Q: The target is a PRC-barrel domain-containing protein from Bacillaceae: MRTVQALIGLPVISNTTGHEHGRVVDALFDGKEVVGLTVKRTHLFAQHAFLPISEIAHAGQEAVMIAGEQALKPFNREQKMLHPIHTGRRRFKGKPLLSEEGETLGLVEDVYFNVELGTIIGYEVTDGWLSDIKEGRKVVKGQHLVISKERAILSL

The starting nanobody, numbered sequentially like the target, is: QVQLQESGGGLVQAGGSLRLSCAASERISDFLIVGWFRQGPGKEREFAAAILIASGRTYYADSVKGRFTISRDNDKNTVYLQMNSLKPDDTAVYYCAAQYLGEIVYIGRESSYKYWGQGTQVTVSS

The predicted pose of the binder on its target:
Amino acid sequence: MRTVQALIGLPVISNTTGHEHGRVVDALFDGKEVVGLTVKRTHLFAQHAFLPISEIAHAGQEAVMIAGEQALKPFNREQKMLHPIHTGRRRFKGKPLLSEEGETLGLVEDVYFNVELGTIIGYEVTDGWLSDIKEGRKVVKGQHLVISKERAILSL
Amino acid sequence: QVQLQESGGGLVQAGGSLRLSCAASERISDFLIVGWFRQGPGKEREFAAAILIASGRTYYADSVKGRFTISRDNDKNTVYLQMNSLKPDDTAVYYCAAQYLGEIVYIGRESSYKYWGQGTQVTVSS
């Protein structure tokens, strides 16, 4: 299993040429799975690219490997509607996570997922200002979320 | 069966350093978390440090923050606790603990950890 935070900043390298084509700056998910990565291309002034999970050849500890530059796609309308995890105003990191019973689990810090399938496995949550409790930090298992602007609800 | 073996404990003067090791019988990359707990004389066992194995993210109790460093070496299947600027109050049995991903795993709660070593004694003299 990998985490979104551990992928941030990794170079995206072609396994056929050895060239670096960009660096991972975010992951995008639909509430069920990570659909792809946001890649800042190495070319100055280039728009960020979308790297679908299916186009990842291998996600190593030091690099994300792709077969070639064609794995990096332009964003379309559907991808712009996905939830960014790490960056931006709509980012999932920092969002309150609740159980279906309404218990505050904490603020999202990181997402655990299977990088080959995009399947979300769990969430790291931290002590939130909302709880103002010195509870331990925790990791919760779960896949499905109901996501709003204000919060996310972990559905079993 | 998961087994954890601590080593590196001993007697050290105040201000000194020790490095504890925790060797696992299973690959540490399969754990969610490995942590260190300690129990001083006449005290309850308390959280000291933990590392989330997949991300490398670390957590520390306030009493050890800035003095202790937890790290991992996946190739050696080992987690380390580097303890610097040791104080007499750091005298304790230090336990390595590990846990797989479960429904809820509290990073600082000993009850979240299923697998425990036997402990190694650290004694800090003045």
């Amino acid at each position: 299993m990998r985490t979104v935070q551990a992928l941030i900043g990794l170079p995206v390298i072609s396994n056929t040429t050895g060239h670096e084509h960009g660096r991972v700056v975010d992951a995008l998910f639909d509430g069920k799975e990570v659909v792809g990565l946001t890649v800042k291309r190495t070319h100055l002034f280039a728009q960020h690219a979308f790297l679908p999970i299916s186009e990842i050849a291998h996600a190593g500890q030091e690099a994300v490997m792709i077969a070639g530059e064609q794995a990096l796609k332009p964003f379309n309308r559907e991808q712009k509607m996905l939830h960014p995890i790490h960056t931006g105003r709509r980012r999932f990191k920092g969002k309150p996570l609740l159980s279906e019973e309404g218990e505050t689990l904490g603020l999202v810090e990181d997402v655990y997922f299977n990088v080959e399938l995009g399947t979300i496995i769990g969430y790291e949550v931290t002590d939130g200002w909302l709880s103002d409790i010195k509870e331990g930090r925790k990791v919760v298992k779960g896949q499905h979320l109901v996501i709003s602007k204000e919060r996310a609800i972990l559905s079993l | 069966q998961v087994q954890l073996q601590e080593s590196g404990g001993g007697l050290v003067q105040a201000g000194g350093s020790l490095r504890l090791s925790c060797a696992a019988s299973e690959r540490i990359s399969d754990f969610l978390i490995v942590g260190w707990f300690r129990q001083g004389p006449g005290k309850e066992r308390e959280f000291a440090a933990a590392i989330l194995i997949a991300s490398g993210r670390t957590y520390y109790a306030d009493s050890v923050k800035g003095r202790f460093t937890i790290s991992r070496d996946n190739d050696k299947n080992t987690v380390y606790l580097q303890m610097n600027s040791l104080k007499p109050d750091d005298t304790a049995v230090y336990y390595c603990a590990a846990q797989y991903l479960g429904e809820i795993v509290y990073i600082g709660r000993e009850s979240s950890y299923k697998y425990w070593g036997q402990g190694t004694q650290v004694t800090v003299s003045s």

A: All structures and binding changes here are computed predictions, not laboratory measurements.

Q: The first step swaps S29E, S55A and G108L into the binder. Its Ser55 rests against target Thr3, while Ser29 and Gly108 have no steady partners. What happens?

A: Predicted binding is unchanged, so the start remains the incumbent. Ala55 only grazes the target. Leu108 meets target Lys134 and binder Arg57 gains a salt bridge to Asp110, without net benefit.

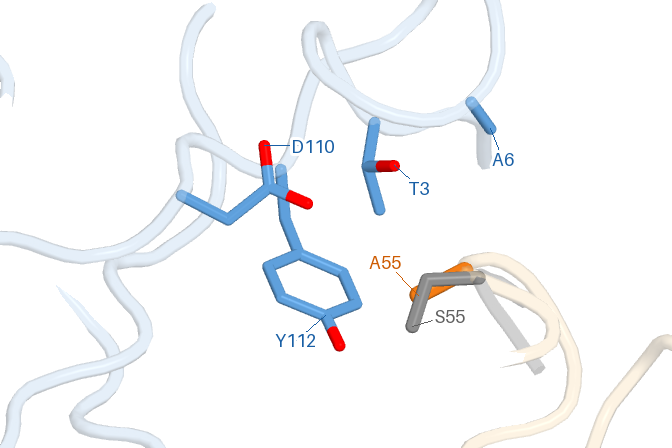
S55A near target Thr3, Ala6, Asp110 and Tyr112, with the old side chain gray, the new orange and target residues blue. In every panel, a dashed line is a polar contact in that particular model; a bond that most other predictions lack is treated as absent in the text.

Q: What about S29E and S55A with L101I? Leu101, in CDR3, contacts target Ile121 and Lys141.

A: Predicted binding is improved, making this the incumbent. Ile101 keeps the Ile121 contact, and binder Arg57 trades its Glu109 salt bridge for Asp110. Branched isoleucine may suit this hydrophobic spot, though no swap is isolated.

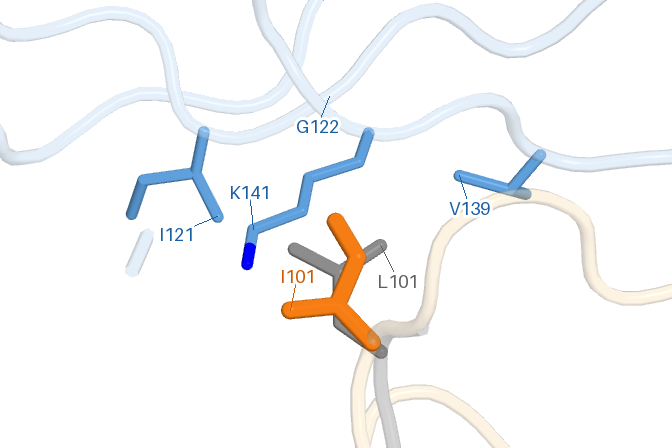
L101I beside target Ile121, Val139 and Lys141.

Q: Next come I53P and G102E. Ile53 has no steady contact, and Gly102 brushes target Val139, Val140 and Lys141.

A: The pair improves predicted binding and is carried forward. Glu102 still only brushes those residues, while binder Ala54 gains target Arg2. Proline may steady CDR2, or glutamate may complement Lys141's charge.

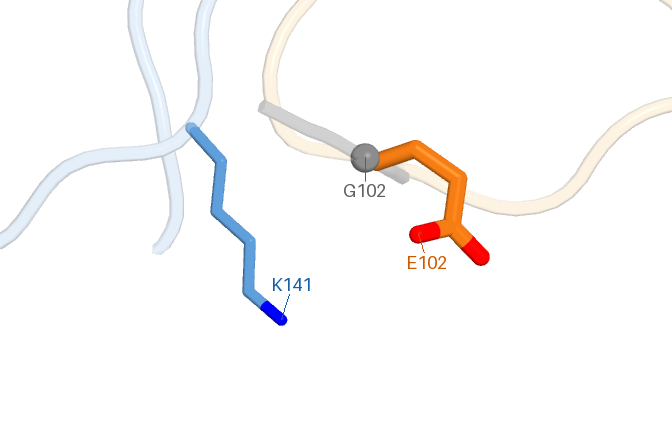
G102E near target Lys141.

Q: And A54G, R57F and I101Y? Ala54 touches target Met1, Arg2 and Tyr112; Arg57 bonds with Gln5, Asp110 and Glu124; Ile101 touches Ile121 and Val139.

A: Predicted binding is greatly reduced, and no reliable complex emerges. Phenylalanine cannot form arginine's salt bridges, a plausible cause, though the other swaps may contribute.

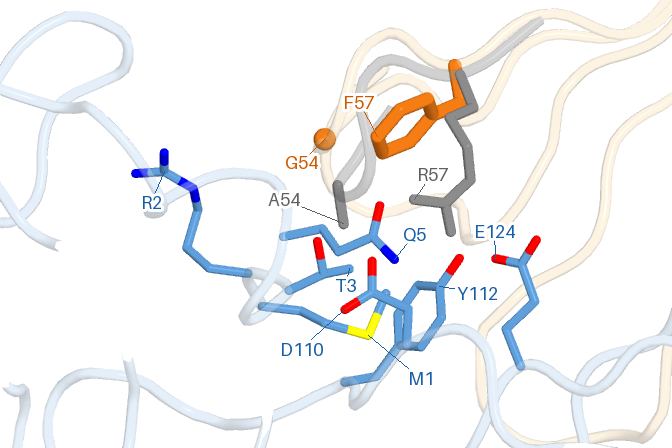
R57F and A54G, overlaid on the earlier pose, near target Met1, Arg2, Asp110 and Glu124.

Q: How do F31G and Y106L fare? Phe31, in CDR1, skims target Met1, and Tyr106 lies against Glu135 and Lys138.

A: They sharply reduce predicted binding, leaving the placement uncertain. Losing both rings could remove support for the loops as well as contact surface.

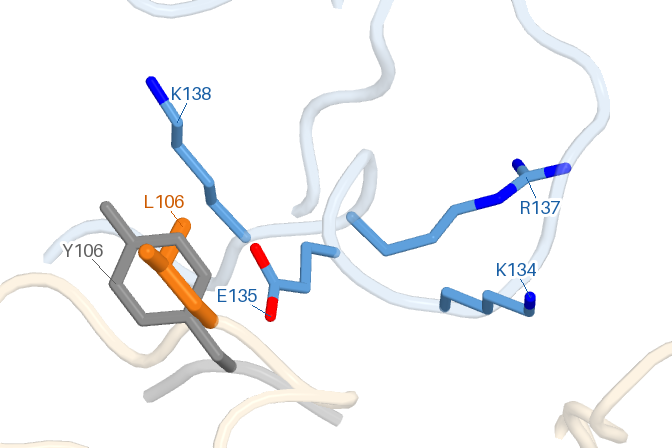
Y106L near target Glu135 and Lys138.

Q: Then F31L, I33V and E102G? Phe31 and Glu102 touch the target only lightly, and Ile33 has no steady partner.

A: Predicted binding is reduced, even though Gly102 makes a backbone hydrogen bond to target Lys141. The contacts don't explain the loss.

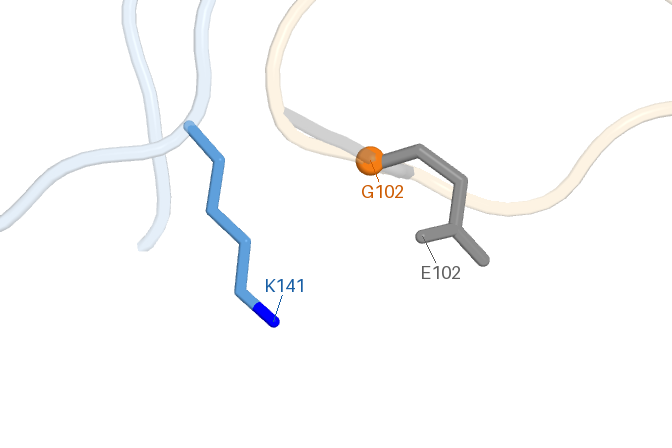
E102G beside target Lys141.

Q: Consider F31W, L32R and Y106A. Alongside the contacts of Phe31 and Tyr106, Leu32 sits against target Tyr112 and Val139.

A: There is no dependable pose, and predicted binding is greatly reduced. Arginine brings charge to a hydrophobic patch and alanine removes a large ring; either could matter, as could tryptophan's bulk.

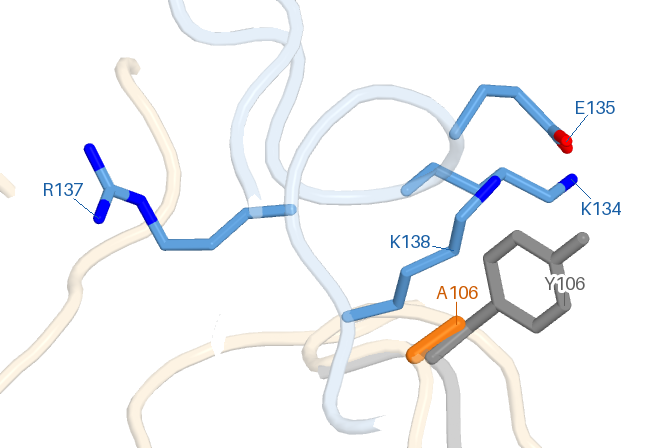
Y106A, overlaid on the earlier pose, near target Glu135 and Lys138.

Q: What of Y106T and I107L? Tyr106 touches target Glu135 and Lys138; Ile107 touches Ile133 and Arg137, bonding to the latter's backbone.

A: Predicted binding is unchanged, and the incumbent stays. Both replacements preserve those contacts, and Leu107 adds target Val139, although binder Tyr59 loses its hydrogen bond to Glu124. Position 106 apparently can manage without a ring.

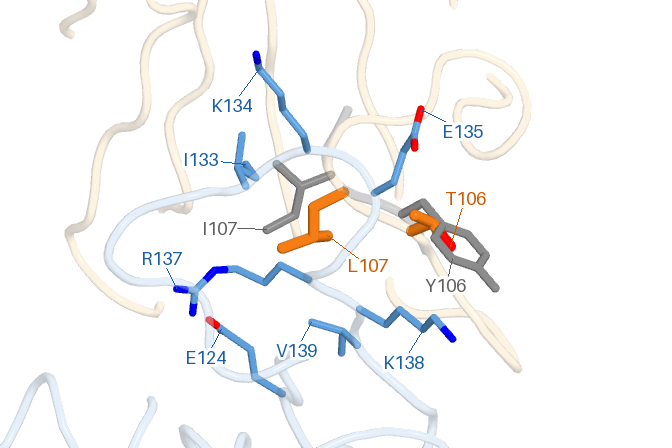
I107L and Y106T among target Ile133, Glu135, Arg137, Lys138 and Val139.

Q: Now V105F and Y106F? Val105 pairs backbones with target Val139, beside Tyr106's contacts with Glu135 and Lys138.

A: Predicted binding is greatly reduced. The Val139 bond survives, but Phe106 loses Glu135, binder Ile104 loses Lys138, and Ile107 loses its bond to Arg137. Bulk at 105 may distort CDR3's pairing with the target strand.

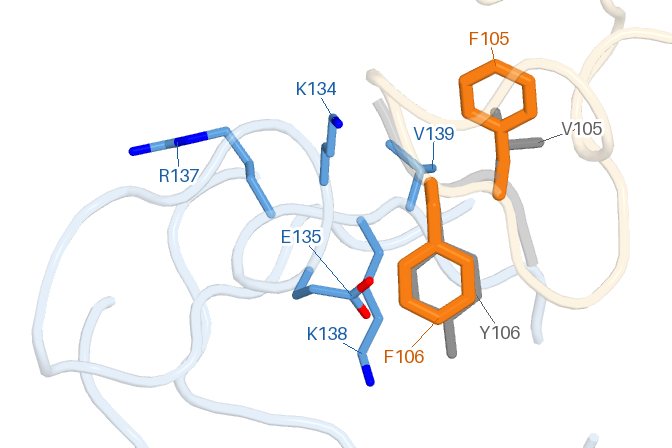
Y106F and V105F near target Glu135, Arg137, Lys138 and Val139.

Q: Take L32D and G108Y. Leu32 contacts target Tyr112 and Val139, and Gly108 hydrogen-bonds to Ile133's backbone.

A: These greatly reduce predicted binding, with no convincing arrangement. Aspartate is probably costly against that hydrophobic patch, though tyrosine may also fit poorly.

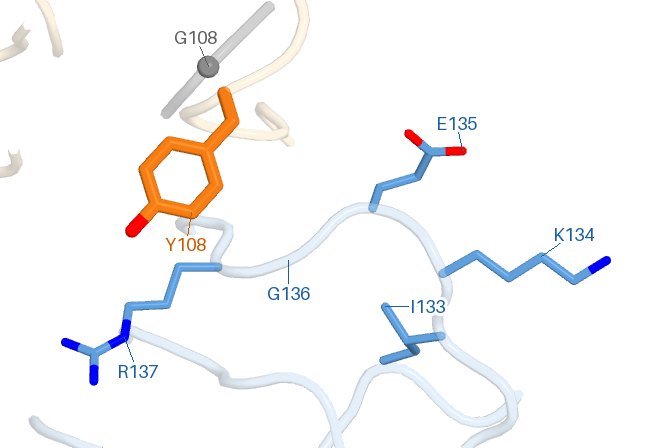
G108Y near target Ile133, Lys134 and Glu135.

Q: How about F31M, L32I and Y106T? Again, the original residues touch target Met1, the Tyr112–Val139 patch, and Glu135 with Lys138, respectively.

A: Predicted binding is reduced. Ile32 adds Met1, but Thr106 loses Lys138 and binder Ile101 loses Val139. Since Y106T was tolerated earlier, suspicion leans toward the CDR1 swaps.

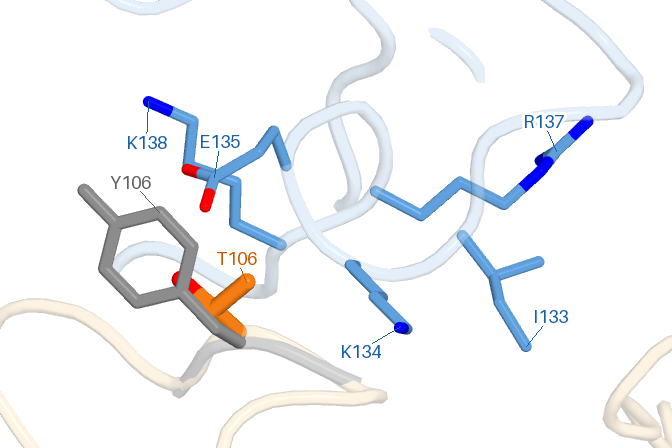
Y106T near target Glu135 and Lys138.

Q: And Y59K, E103G and Y106F? Tyr59 hydrogen-bonds to target Glu124 and Arg137, Glu103 bonds to Lys141's backbone, and Tyr106 touches Glu135 and Lys138.

A: They leave predicted binding unchanged and are not kept. Lys59 has no steady partner, suggesting Tyr59's bonds are dispensable here. Gly103 retains the backbone bond, which needs no side chain. Phe106 keeps both contacts, pointing to V105F as the earlier problem.

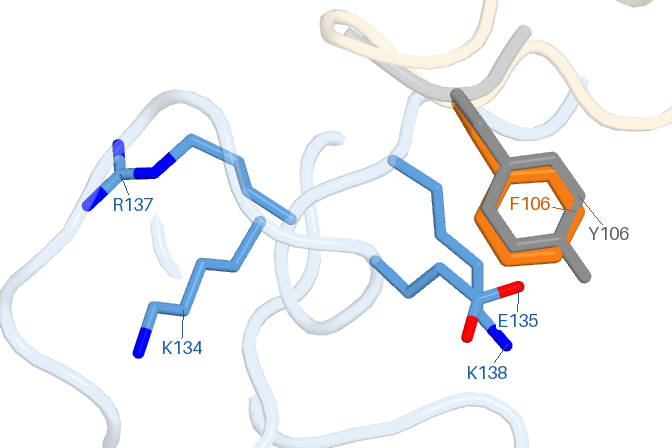
Y106F beside target Glu135 and Lys138.

Q: What follows from L32M, V105I and Y106D? Leu32 and Val105 both meet target Val139, and Tyr106 lies against Glu135 and Lys138.

A: Predicted binding is greatly reduced, with no trustworthy pose. Aspartate could repel target Glu135, but the swaps' effects cannot be separated.

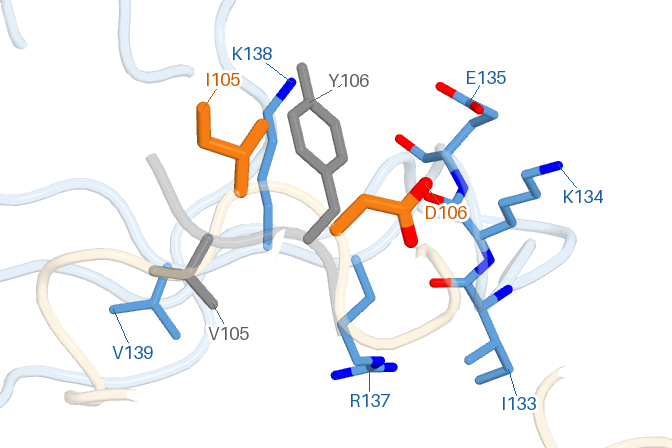
V105I and Y106D, overlaid on the earlier pose, near target Glu135, Lys138 and Val139.

Q: Next, F31L and I101F? Phe31 skims target Met1, while Ile101 contacts Ile121 and Val139.

A: The pair reduces predicted binding. Phe101 reaches further, adding target Met1, Tyr112, Gly122 and Lys141, while Leu31 loses contact. The ring may crowd the site, but F31L also appeared in an earlier loss.

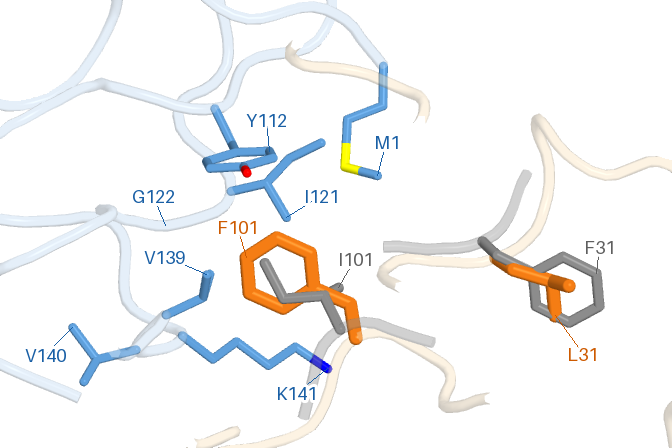
I101F and F31L around target Met1, Tyr112, Ile121, Val139 and Lys141.

Q: What about G108L with S112D? Gly108 bonds to target Ile133's backbone, and binder Ser112 has no steady contact.

A: Predicted binding is improved, giving a new incumbent. Leu108 bonds to target Glu135's backbone instead and nestles against Glu135 and Gly136, perhaps seating CDR3 better. Asp112 makes no steady contact, yet may contribute, since G108L brought no gain in the first step's combination.

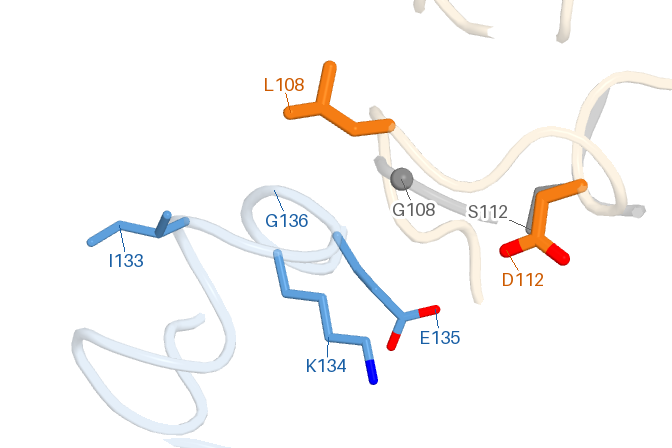
G108L and S112D, with target Ile133, Glu135 and Gly136.

Q: Then L32T and L52I? Leu32 rests on target Tyr112 and Val139, and Leu52 just brushes Tyr112.

A: Predicted binding is greatly reduced. Ile52 now presses against Tyr112, but Thr32 retains only Val139. Smaller, polar threonine probably covers the patch poorly.

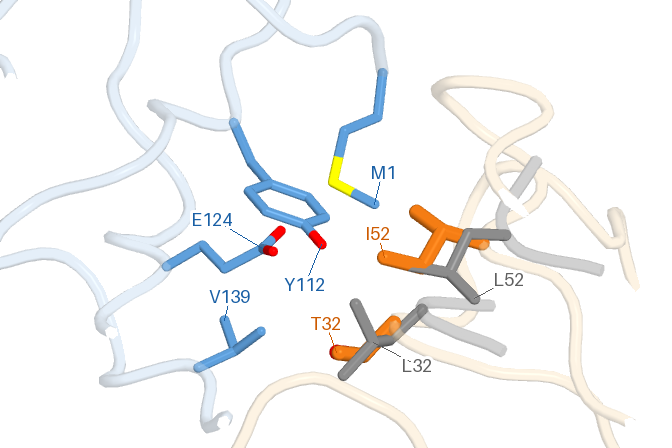
L32T and L52I near target Tyr112 and Val139.

Q: And L32I with R109K? Leu32 covers that same patch, and Arg109 forms a salt bridge with target Glu135.

A: Although conservative, they greatly reduce predicted binding. Lys109 loses the bridge. Ile32 gains target Met1, while binder Ile101 loses Met1 and Tyr112. Both arginine's reach and leucine's shape may matter.

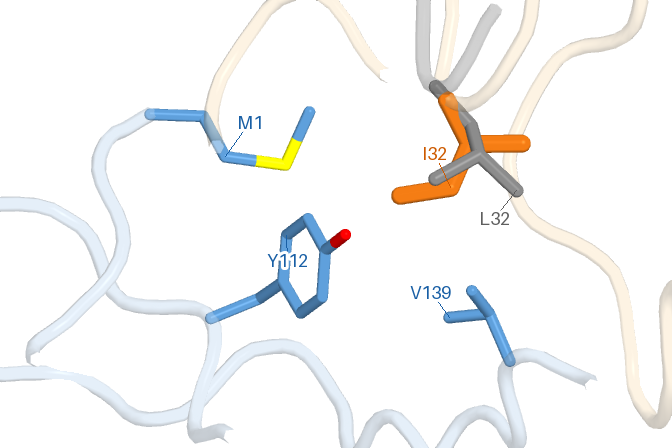
L32I beside target Met1, Tyr112 and Val139.

Q: How do R57Q and I104L fare? Arg57 pairs with target Glu124, though close to positively charged Arg137, and Ile104 touches Lys138.

A: Predicted binding is greatly reduced, and no credible complex forms. Glutamine forfeits the salt bridge, and leucine may favor a strand shape less than isoleucine.

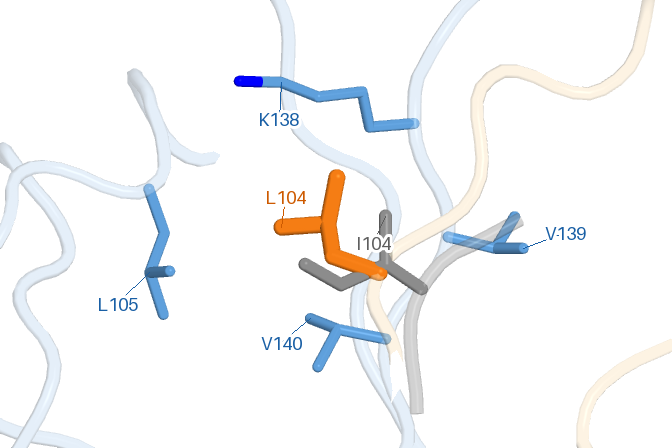
I104L near target Leu105, Lys138 and Val140.

Q: Which design is best overall?

A: The incumbent carrying S29E, I53P, S55A, L101I, G102E, G108L and S112D, whose predicted binding is greatly improved over the start: QVQLQESGGGLVQAGGSLRLSCAASERIEDFLIVGWFRQGPGKEREFAAAILPAAGRTYYADSVKGRFTISRDNDKNTVYLQMNSLKPDDTAVYYCAAQYIEEIVYILRESDYKYWGQGTQVTVSS

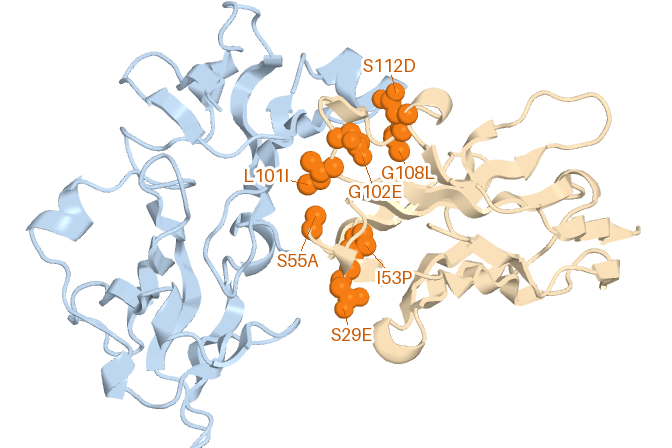
The final complex, target pale blue and binder pale orange, with changed side chains as orange spheres.

Q: What does this target want from a binder?

A: The predictions favor a CDR3 that runs along target Glu135 to Lys141, forming backbone hydrogen bonds through binder positions 102, 103, 105, 107 and 108. They favor branched hydrophobic residues along it: Ile104, Val105, isoleucine or leucine at 107, and Leu108. Position 106 can accept tyrosine, phenylalanine or threonine.

Binder Leu32 and Ile101 cover the target's hydrophobic patch of Tyr112, Ile121 and Val139, with small Ala54 against its N-terminus. Binder Arg57 and Arg109 supply positive charge for target Glu124 and Glu135.

The predictions discourage replacing Phe31, Leu32 or either arginine, and placing aromatic bulk at 101 or 105. Because swaps always come in groups, these individual preferences remain inferences.